Student: The target is the bacterial UPF0102 protein BWY32_03497: MKPYNTEADLITDGGLIYTVLARGKNMNKKELGSAGENLAENYLALNKFKILKKNYRTRFGEIDIIAFKENTIFFFEVKTRKSSNYGFANEAVNRLKLNRIMNTALRYINENKQISRFNMNFSLIAIQIEAGEIDIKIIPMN
The starting antibody Fv is: VH: QVQLQESGPGLVKPSETLSLTCTVSGGSISSRYYYWTWIRQSPGKGLEWIGHIYYSGSTNYNPSLKSRLTISIDTSKTQFSLKLSSVTAADTAIYYCVRTSLTGIFTIWGQGTMVTVSS VL: DIQMTQSPSSLSASVGDRVTITCQASQDIGDWLNWYQQKPGKAPKLLIYDADDLKTGVPSRFSGSGSGTDFTFTISSLQPEDIATYFCQHSDDRSAAFGGGTKVEIK

Structure prediction before any mutation:
Amino acid sequence: MKPYNTEADLITDGGLIYTVLARGKNMNKKELGSAGENLAENYLALNKFKILKKNYRTRFGEIDIIAFKENTIFFFEVKTRKSSNYGFANEAVNRLKLNRIMNTALRYINENKQISRFNMNFSLIAIQIEAGEIDIKIIPMN
Amino acid sequence: QVQLQESGPGLVKPSETLSLTCTVSGGSISSRYYYWTWIRQSPGKGLEWIGHIYYSGSTNYNPSLKSRLTISIDTSKTQFSLKLSSVTAADTAIYYCVRTSLTGIFTIWGQGTMVTVSS
Amino acid sequence: DIQMTQSPSSLSASVGDRVTITCQASQDIGDWLNWYQQKPGKAPKLLIYDADDLKTGVPSRFSGSGSGTDFTFTISSLQPEDIATYFCQHSDDRSAAFGGGTKVEIK
Repeated sequence: MKPYNTEADLITDGGLIYTVLARGKNMNKKELGSAGENLAENYLALNKFKILKKNYRTRFGEIDIIAFKENTIFFFEVKTRKSSNYGFANEAVNRLKLNRIMNTALRYINENKQISRFNMNFSLIAIQIEAGEIDIKIIPMN
Repeated sequence: QVQLQESGPGLVKPSETLSLTCTVSGGSISSRYYYWTWIRQSPGKGLEWIGHIYYSGSTNYNPSLKSRLTISIDTSKTQFSLKLSSVTAADTAIYYCVRTSLTGIFTIWGQGTMVTVSS
Repeated sequence: DIQMTQSPSSLSASVGDRVTITCQASQDIGDWLNWYQQKPGKAPKLLIYDADDLKTGVPSRFSGSGSGTDFTFTISSLQPEDIATYFCQHSDDRSAAFGGGTKVEIK
């Protein structure tokens, strides 16, 4: 990933979103999740991902962000924590969740057959904010 | 892991310009999520905020120092710098470079460098 | 300009004692106040941010409280490794102010 955060395409104000996340002491889960997804979208755009779809839902599950980079379709789940207690490792290894995401991704591919030739990647975008520190990682969901 | 390290002369003559550089390693200096800050600590006077710079080059300075102060950033070298002109003994201090959150939390500090202003 | 008035400037206590340090802001700063520990020859280290949020990895005997203009930092049971100078800090996007510090020693 590139170290710079200055690319303009598809960018929301990541600095403002970060400030809201850093100062929001009593955000409910929905508010925290929405702010985190906006930050993840901004982060991906700055790293030259093309955003294809957000919040893709079927009766079998949902995918937070679908994006494309370098011959690969990425199916992202976004998780945001404001504390470093209990890291993201346990969430990345949940096999039932991965199966639901994979089944949902196949339906997306069937609806968009022109992209069926690309590689598929399933990853977690883990966002951690504490004490003004922000850490954003992409973690495979194998 | 991001680390900050101050460098520059430890002795400066009165009326001359104090010049320090902070080298940032283990991360990007072009982050939109942080300010790059100078703090000093003098014997008996405690901690004093000098100013900060954003990756865009935008600065804010302590009003008491503003007329003598320049903070600059060089993203290609992953460095930011401090120049304080017309120094006196009152400028003798330990100088720290600090990565600061946009919300004003001083999260990562350099080890500090002692600068003495003396004839 | 916001000024931070910290007290006491020094204190001596026994191991196991409860230690309390206060900070007053010259005007309402909400909960935008942080607490740092500085050991001799070292840079300051963040302990508590936004008045009462404990940084991960900091022992639970450290705590903070307050909002507006009056803030309190507490060590519930002083330990030998807590010998240090403690200070409060406020800043916004344009400036910062520090308390004068409190030197904590063991009797």
How does it sit?

Tutor: Every structure and outcome here is computed by a model, not measured. Numbering runs sequentially along each chain. Heavy-chain Y33 lies against target Y18, L39 and I134, while CDR-H3 touches the target's Y18–R23 helix and A131–E133. Light-chain aspartates pair with target R23 and K25.

Student: Should I expect heavy-chain T103L to leave binding intact, or alter it?

Tutor: Leave it intact, by prediction. In CDR-H3, T103 touches target T19 and R23, and its backbone hydrogen-bonds to R23. The pose shifts: leucine meets target Y18 and L21, while light-chain contacts with R23 disappear. Gains and losses apparently cancel, so the parent stays.

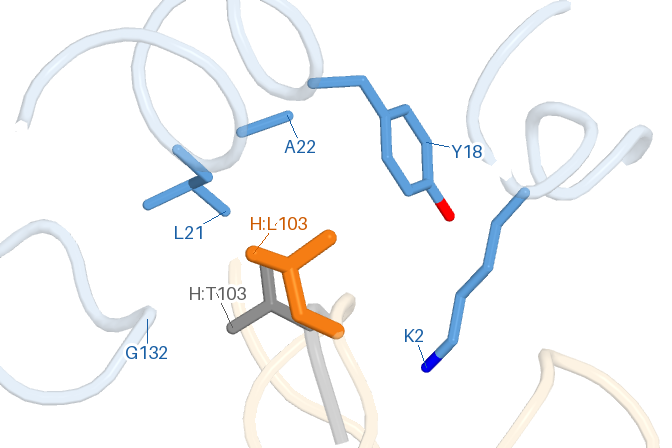
Heavy-chain T103L near target Y18 and L21, old binder overlaid on the new pose, with the old side chain gray, the new orange and target residues blue. The close-ups each come from a single predicted structure, whose polar contacts are dashed; only those that persist from model to model count as bonds in the text.

Student: Is light-chain Y49Q a gain or a loss?

Tutor: Seemingly a large loss, with no reliable pose predicted. This framework tyrosine rests against target E130 and A131, and flexible, polar glutamine probably cannot replace its flat ring.

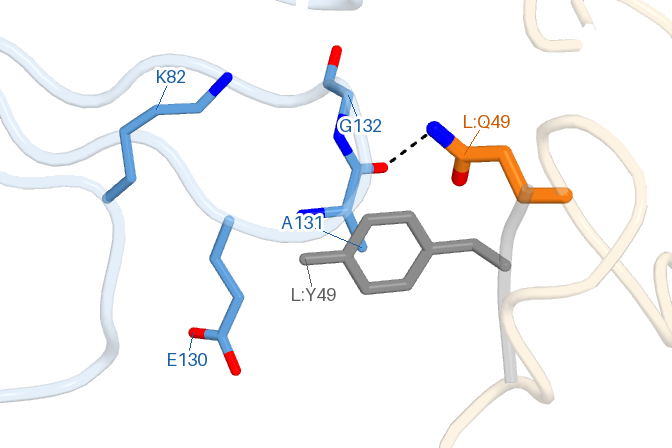
Light-chain Y49Q with target E130 and A131.

Student: Suppose heavy-chain S101Q and T103S were present. Would the binder be poorer?

Tutor: Yes, far poorer in the model, which finds no convincing placement. The parent's heavy-chain S101 sits against target G132. Glutamine might crowd it, or serine at 103 might support target T19 and R23 less well; this mutant cannot separate the two.

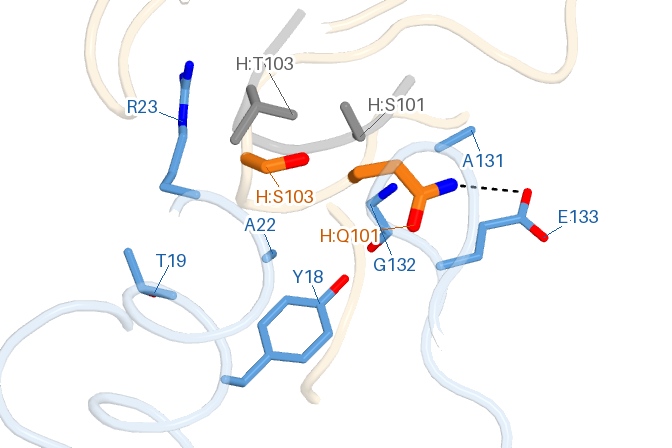
Heavy-chain S101Q and T103S with target T19, R23 and G132.

Student: Should I expect heavy-chain T59W to alter binding?

Tutor: Yes, for the better, by prediction, and it becomes the parent. Neither residue at this CDR-H2 position touches the target consistently, so any effect looks indirect. The pose shifts: heavy-chain Y33 gains target I136, Y34 hydrogen-bonds to target E133, and Y54 reaches target I11, while the light chain loses some packing.

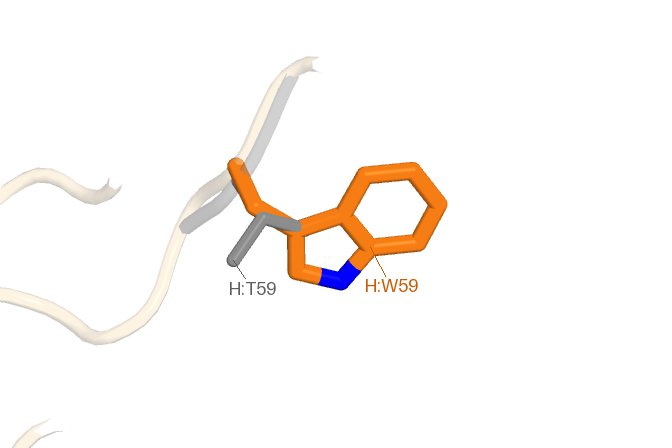
Heavy-chain T59W, old binder overlaid on the new pose, with no target residue close enough to draw.

Student: Does heavy-chain R32E count as a gain or a loss?

Tutor: A predicted gain, and it is carried forward. In the parent, this CDR-H1 arginine just leans on target L46. Glutamate instead hydrogen-bonds to target T12 and N42 and lies against G14, and heavy-chain Y54 also settles against T12. A shorter hydrogen-bond acceptor seems to suit this polar spot.

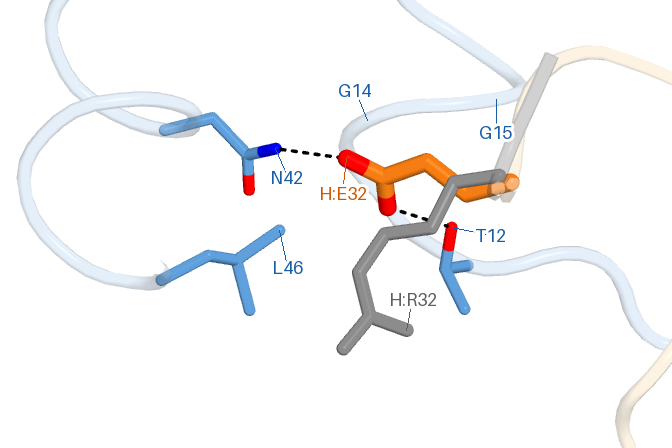
Heavy-chain R32E with target T12, G14, N42 and L46.

Student: With heavy-chain S58W and light-chain D93S, would binding be poorer?

Tutor: Yes, much poorer, the model says. Both original residues only graze the target. Tryptophan packs against target P3, Y4, N5 and L10, while the light-chain serine stays marginal. The pose moves, breaking the bond from heavy-chain E32 to target T12 and the packing of heavy-chain Y33 on target Y18. The new contacts may displace better ones, though neither change is isolated.

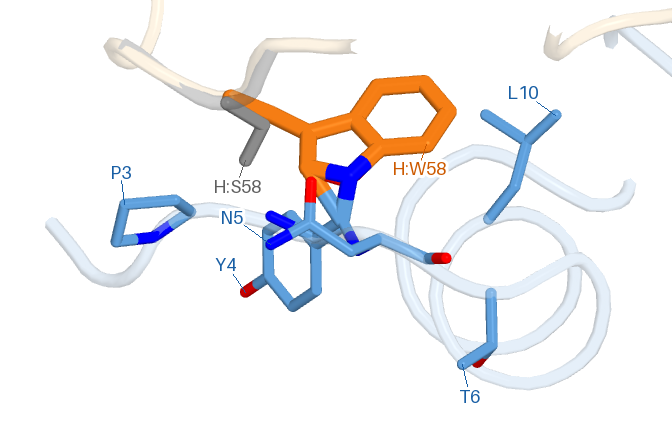
Heavy-chain S58W near target P3, Y4, N5 and L10, old binder overlaid on the new pose.

Student: Would light-chain W32E leave binding intact, or alter it?

Tutor: It is predicted to leave it intact, so the parent stands. The CDR-L1 tryptophan packs against target R23; glutamate keeps that contact and adds a salt bridge. Charge pairing perhaps just offsets the lost ring.

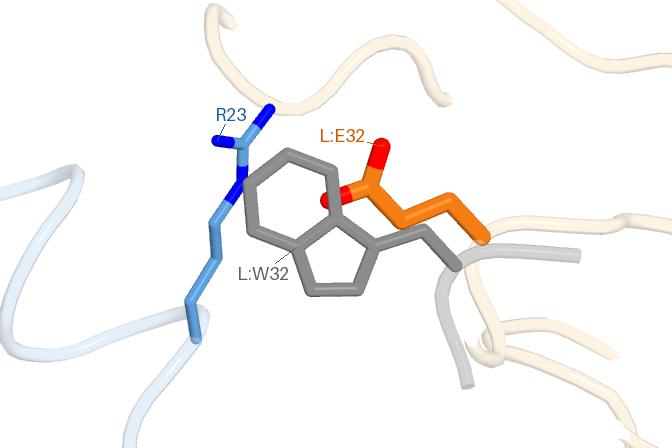
Light-chain W32E with target R23.

Student: Is heavy-chain Y35R a gain or a loss?

Tutor: A loss, as modelled. The tyrosine packs against target I11, which arginine hardly reaches, and heavy-chain Y54 loses its hold on target T12. The ring probably suits greasy isoleucine better and steadies the neighbouring contacts.

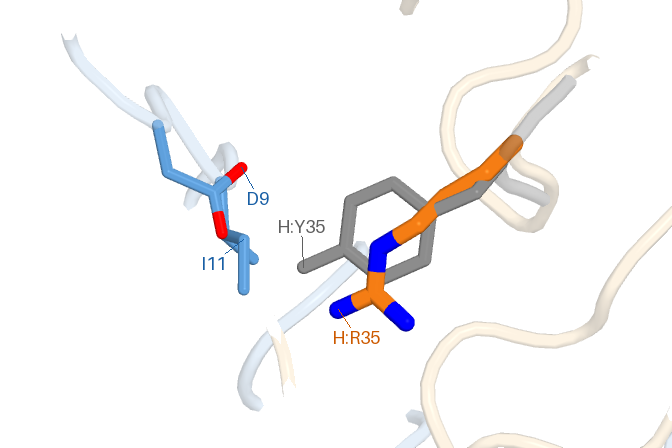
Heavy-chain Y35R with target D9 and I11.

Student: Suppose heavy-chain T103L came with heavy-chain I108N. Would the mutant be poorer?

Tutor: No, about as good by prediction, and neither is kept. Leucine now touches target T19, A22 and R23, without the backbone hydrogen bond. Position 108 only brushes target E133 either way. Heavy-chain Y34 and T107 lose hydrogen bonds to E133, which extra packing may offset.

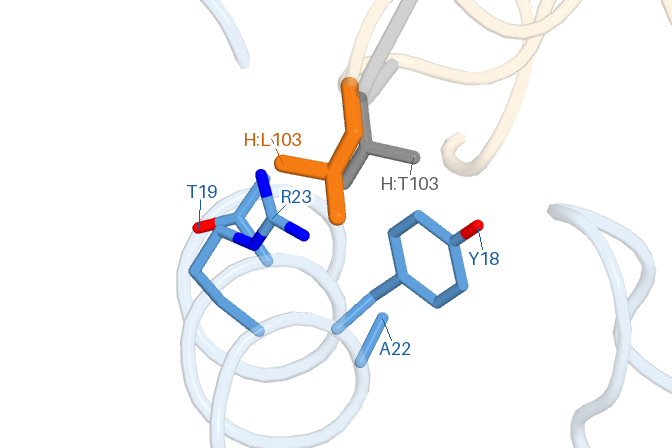
Heavy-chain T103L with target T19, A22 and R23.

Student: Should I expect heavy-chain I108N with light-chain W32E to alter binding?

Tutor: Yes, for the better in the model, and both enter the parent. Light-chain E32 again pairs with target R23. Heavy-chain N108 stays peripheral, and the same hydrogen bonds to target E133 vanish. W32E alone is neutral on this background, so the combination seems to matter, but the contacts do not show why.

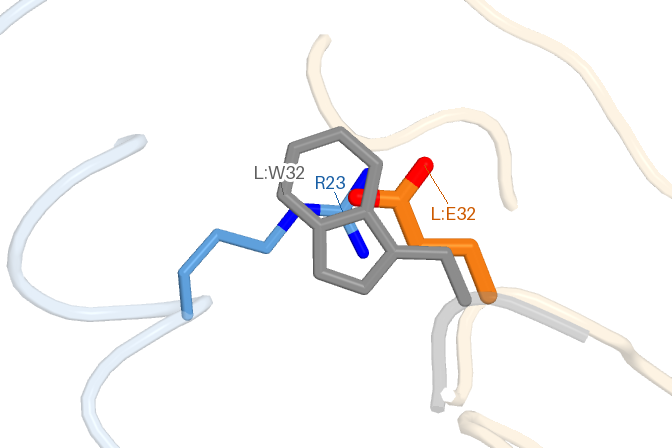
Light-chain W32E with target R23.

Student: Is heavy-chain R99E a gain or a loss?

Tutor: A large predicted loss. This CDR-H3 arginine forms a salt bridge with target E133. Glutamate puts negative charge beside negative charge, presumably turning attraction into repulsion.

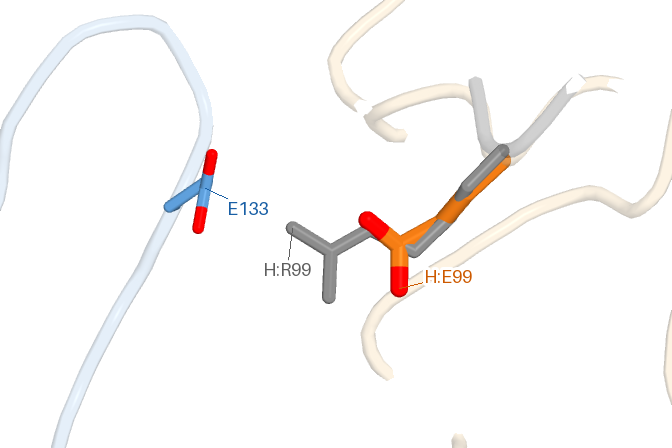
Heavy-chain R99E with target E133.

Student: Suppose heavy-chain S58L were present. Would binding be poorer?

Tutor: No, expect about the same; the parent stays. Serine scarcely meets the target, whereas leucine packs against target N5, D9 and I11. As with tryptophan here, added contact near the target's N-terminus brings no evident benefit, perhaps because that stretch is flexible.

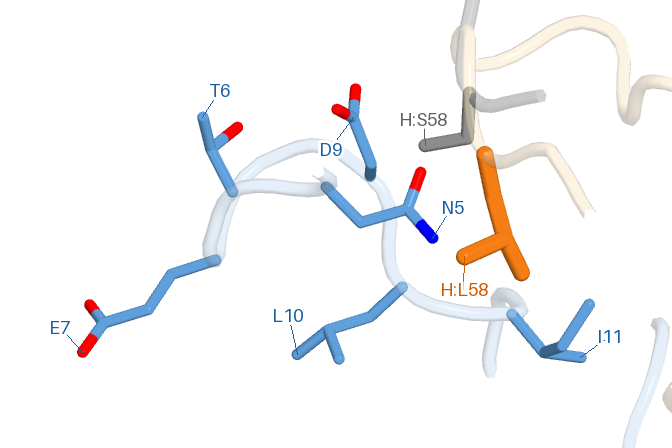
Heavy-chain S58L with target N5, D9 and I11.

Student: Would reverting with heavy-chain W59T leave binding intact?

Tutor: Yes, by prediction, and W59 is retained. Tryptophan only skims target T6, and threonine makes no lasting contact. Whatever tryptophan contributes in the earlier parent seems dispensable in this one.

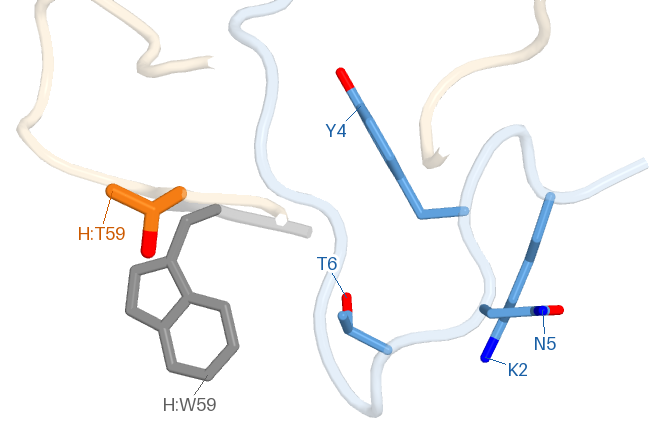
Heavy-chain W59T with target N5 and T6.

Student: Is heavy-chain S101Y a gain or a loss?

Tutor: Seemingly a large loss; the model gives no trustworthy pose. Serine fits against target G132, where a ring probably lacks room. Crowding would also fit the mutant containing S101Q.

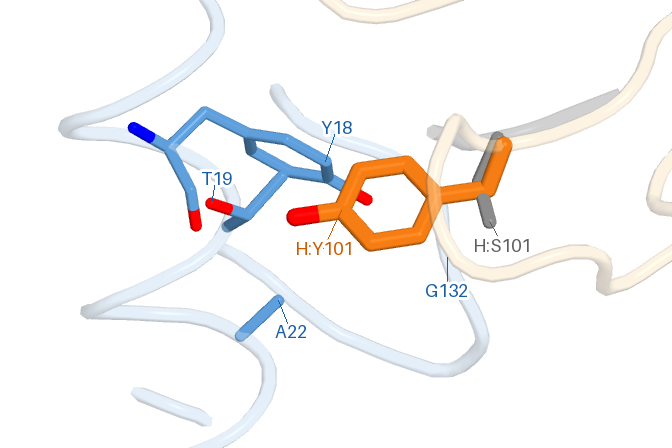
Heavy-chain S101Y overlaid on the parent's pose, with target Y18, T19, A22 and G132.

Student: Which design is best overall?

Tutor: The one with heavy-chain R32E, T59W and I108N plus light-chain W32E. It has a confidently modelled interface and is predicted to bind far better than the start: VH: QVQLQESGPGLVKPSETLSLTCTVSGGSISSEYYYWTWIRQSPGKGLEWIGHIYYSGSWNYNPSLKSRLTISIDTSKTQFSLKLSSVTAADTAIYYCVRTSLTGIFTNWGQGTMVTVSS VL: DIQMTQSPSSLSASVGDRVTITCQASQDIGDELNWYQQKPGKAPKLLIYDADDLKTGVPSRFSGSGSGTDFTFTISSLQPEDIATYFCQHSDDRSAAFGGGTKVEIK

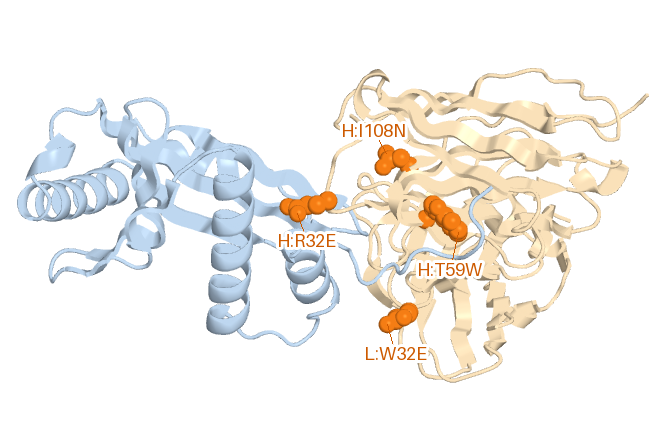
The final complex, target pale blue and binder pale orange, with side chains that differ from the start as orange spheres.

Student: What does this target want from a binder?

Tutor: The predictions favor a positive charge at heavy-chain 99 facing target E133, a small side chain at heavy-chain 101 against target G132, and glutamate at heavy-chain 32 bonding to target T12 and N42. They favor tyrosines at heavy-chain 35 and light-chain 49, against target I11 and A131. Heavy-chain Y33, Y34 and Y54 and the light-chain aspartates around target K25 also carry the modelled interface, though they are never varied. Target R23 accepts a ring or an acid at light-chain 32, with the acid favored alongside heavy-chain N108.

Heavy-chain 59 and 103 show some tolerance. The predictions argue against negative charge beside target E133, bulk against G132, trading the tested tyrosines for long polar side chains, and counting on extra contact with the target's N-terminus.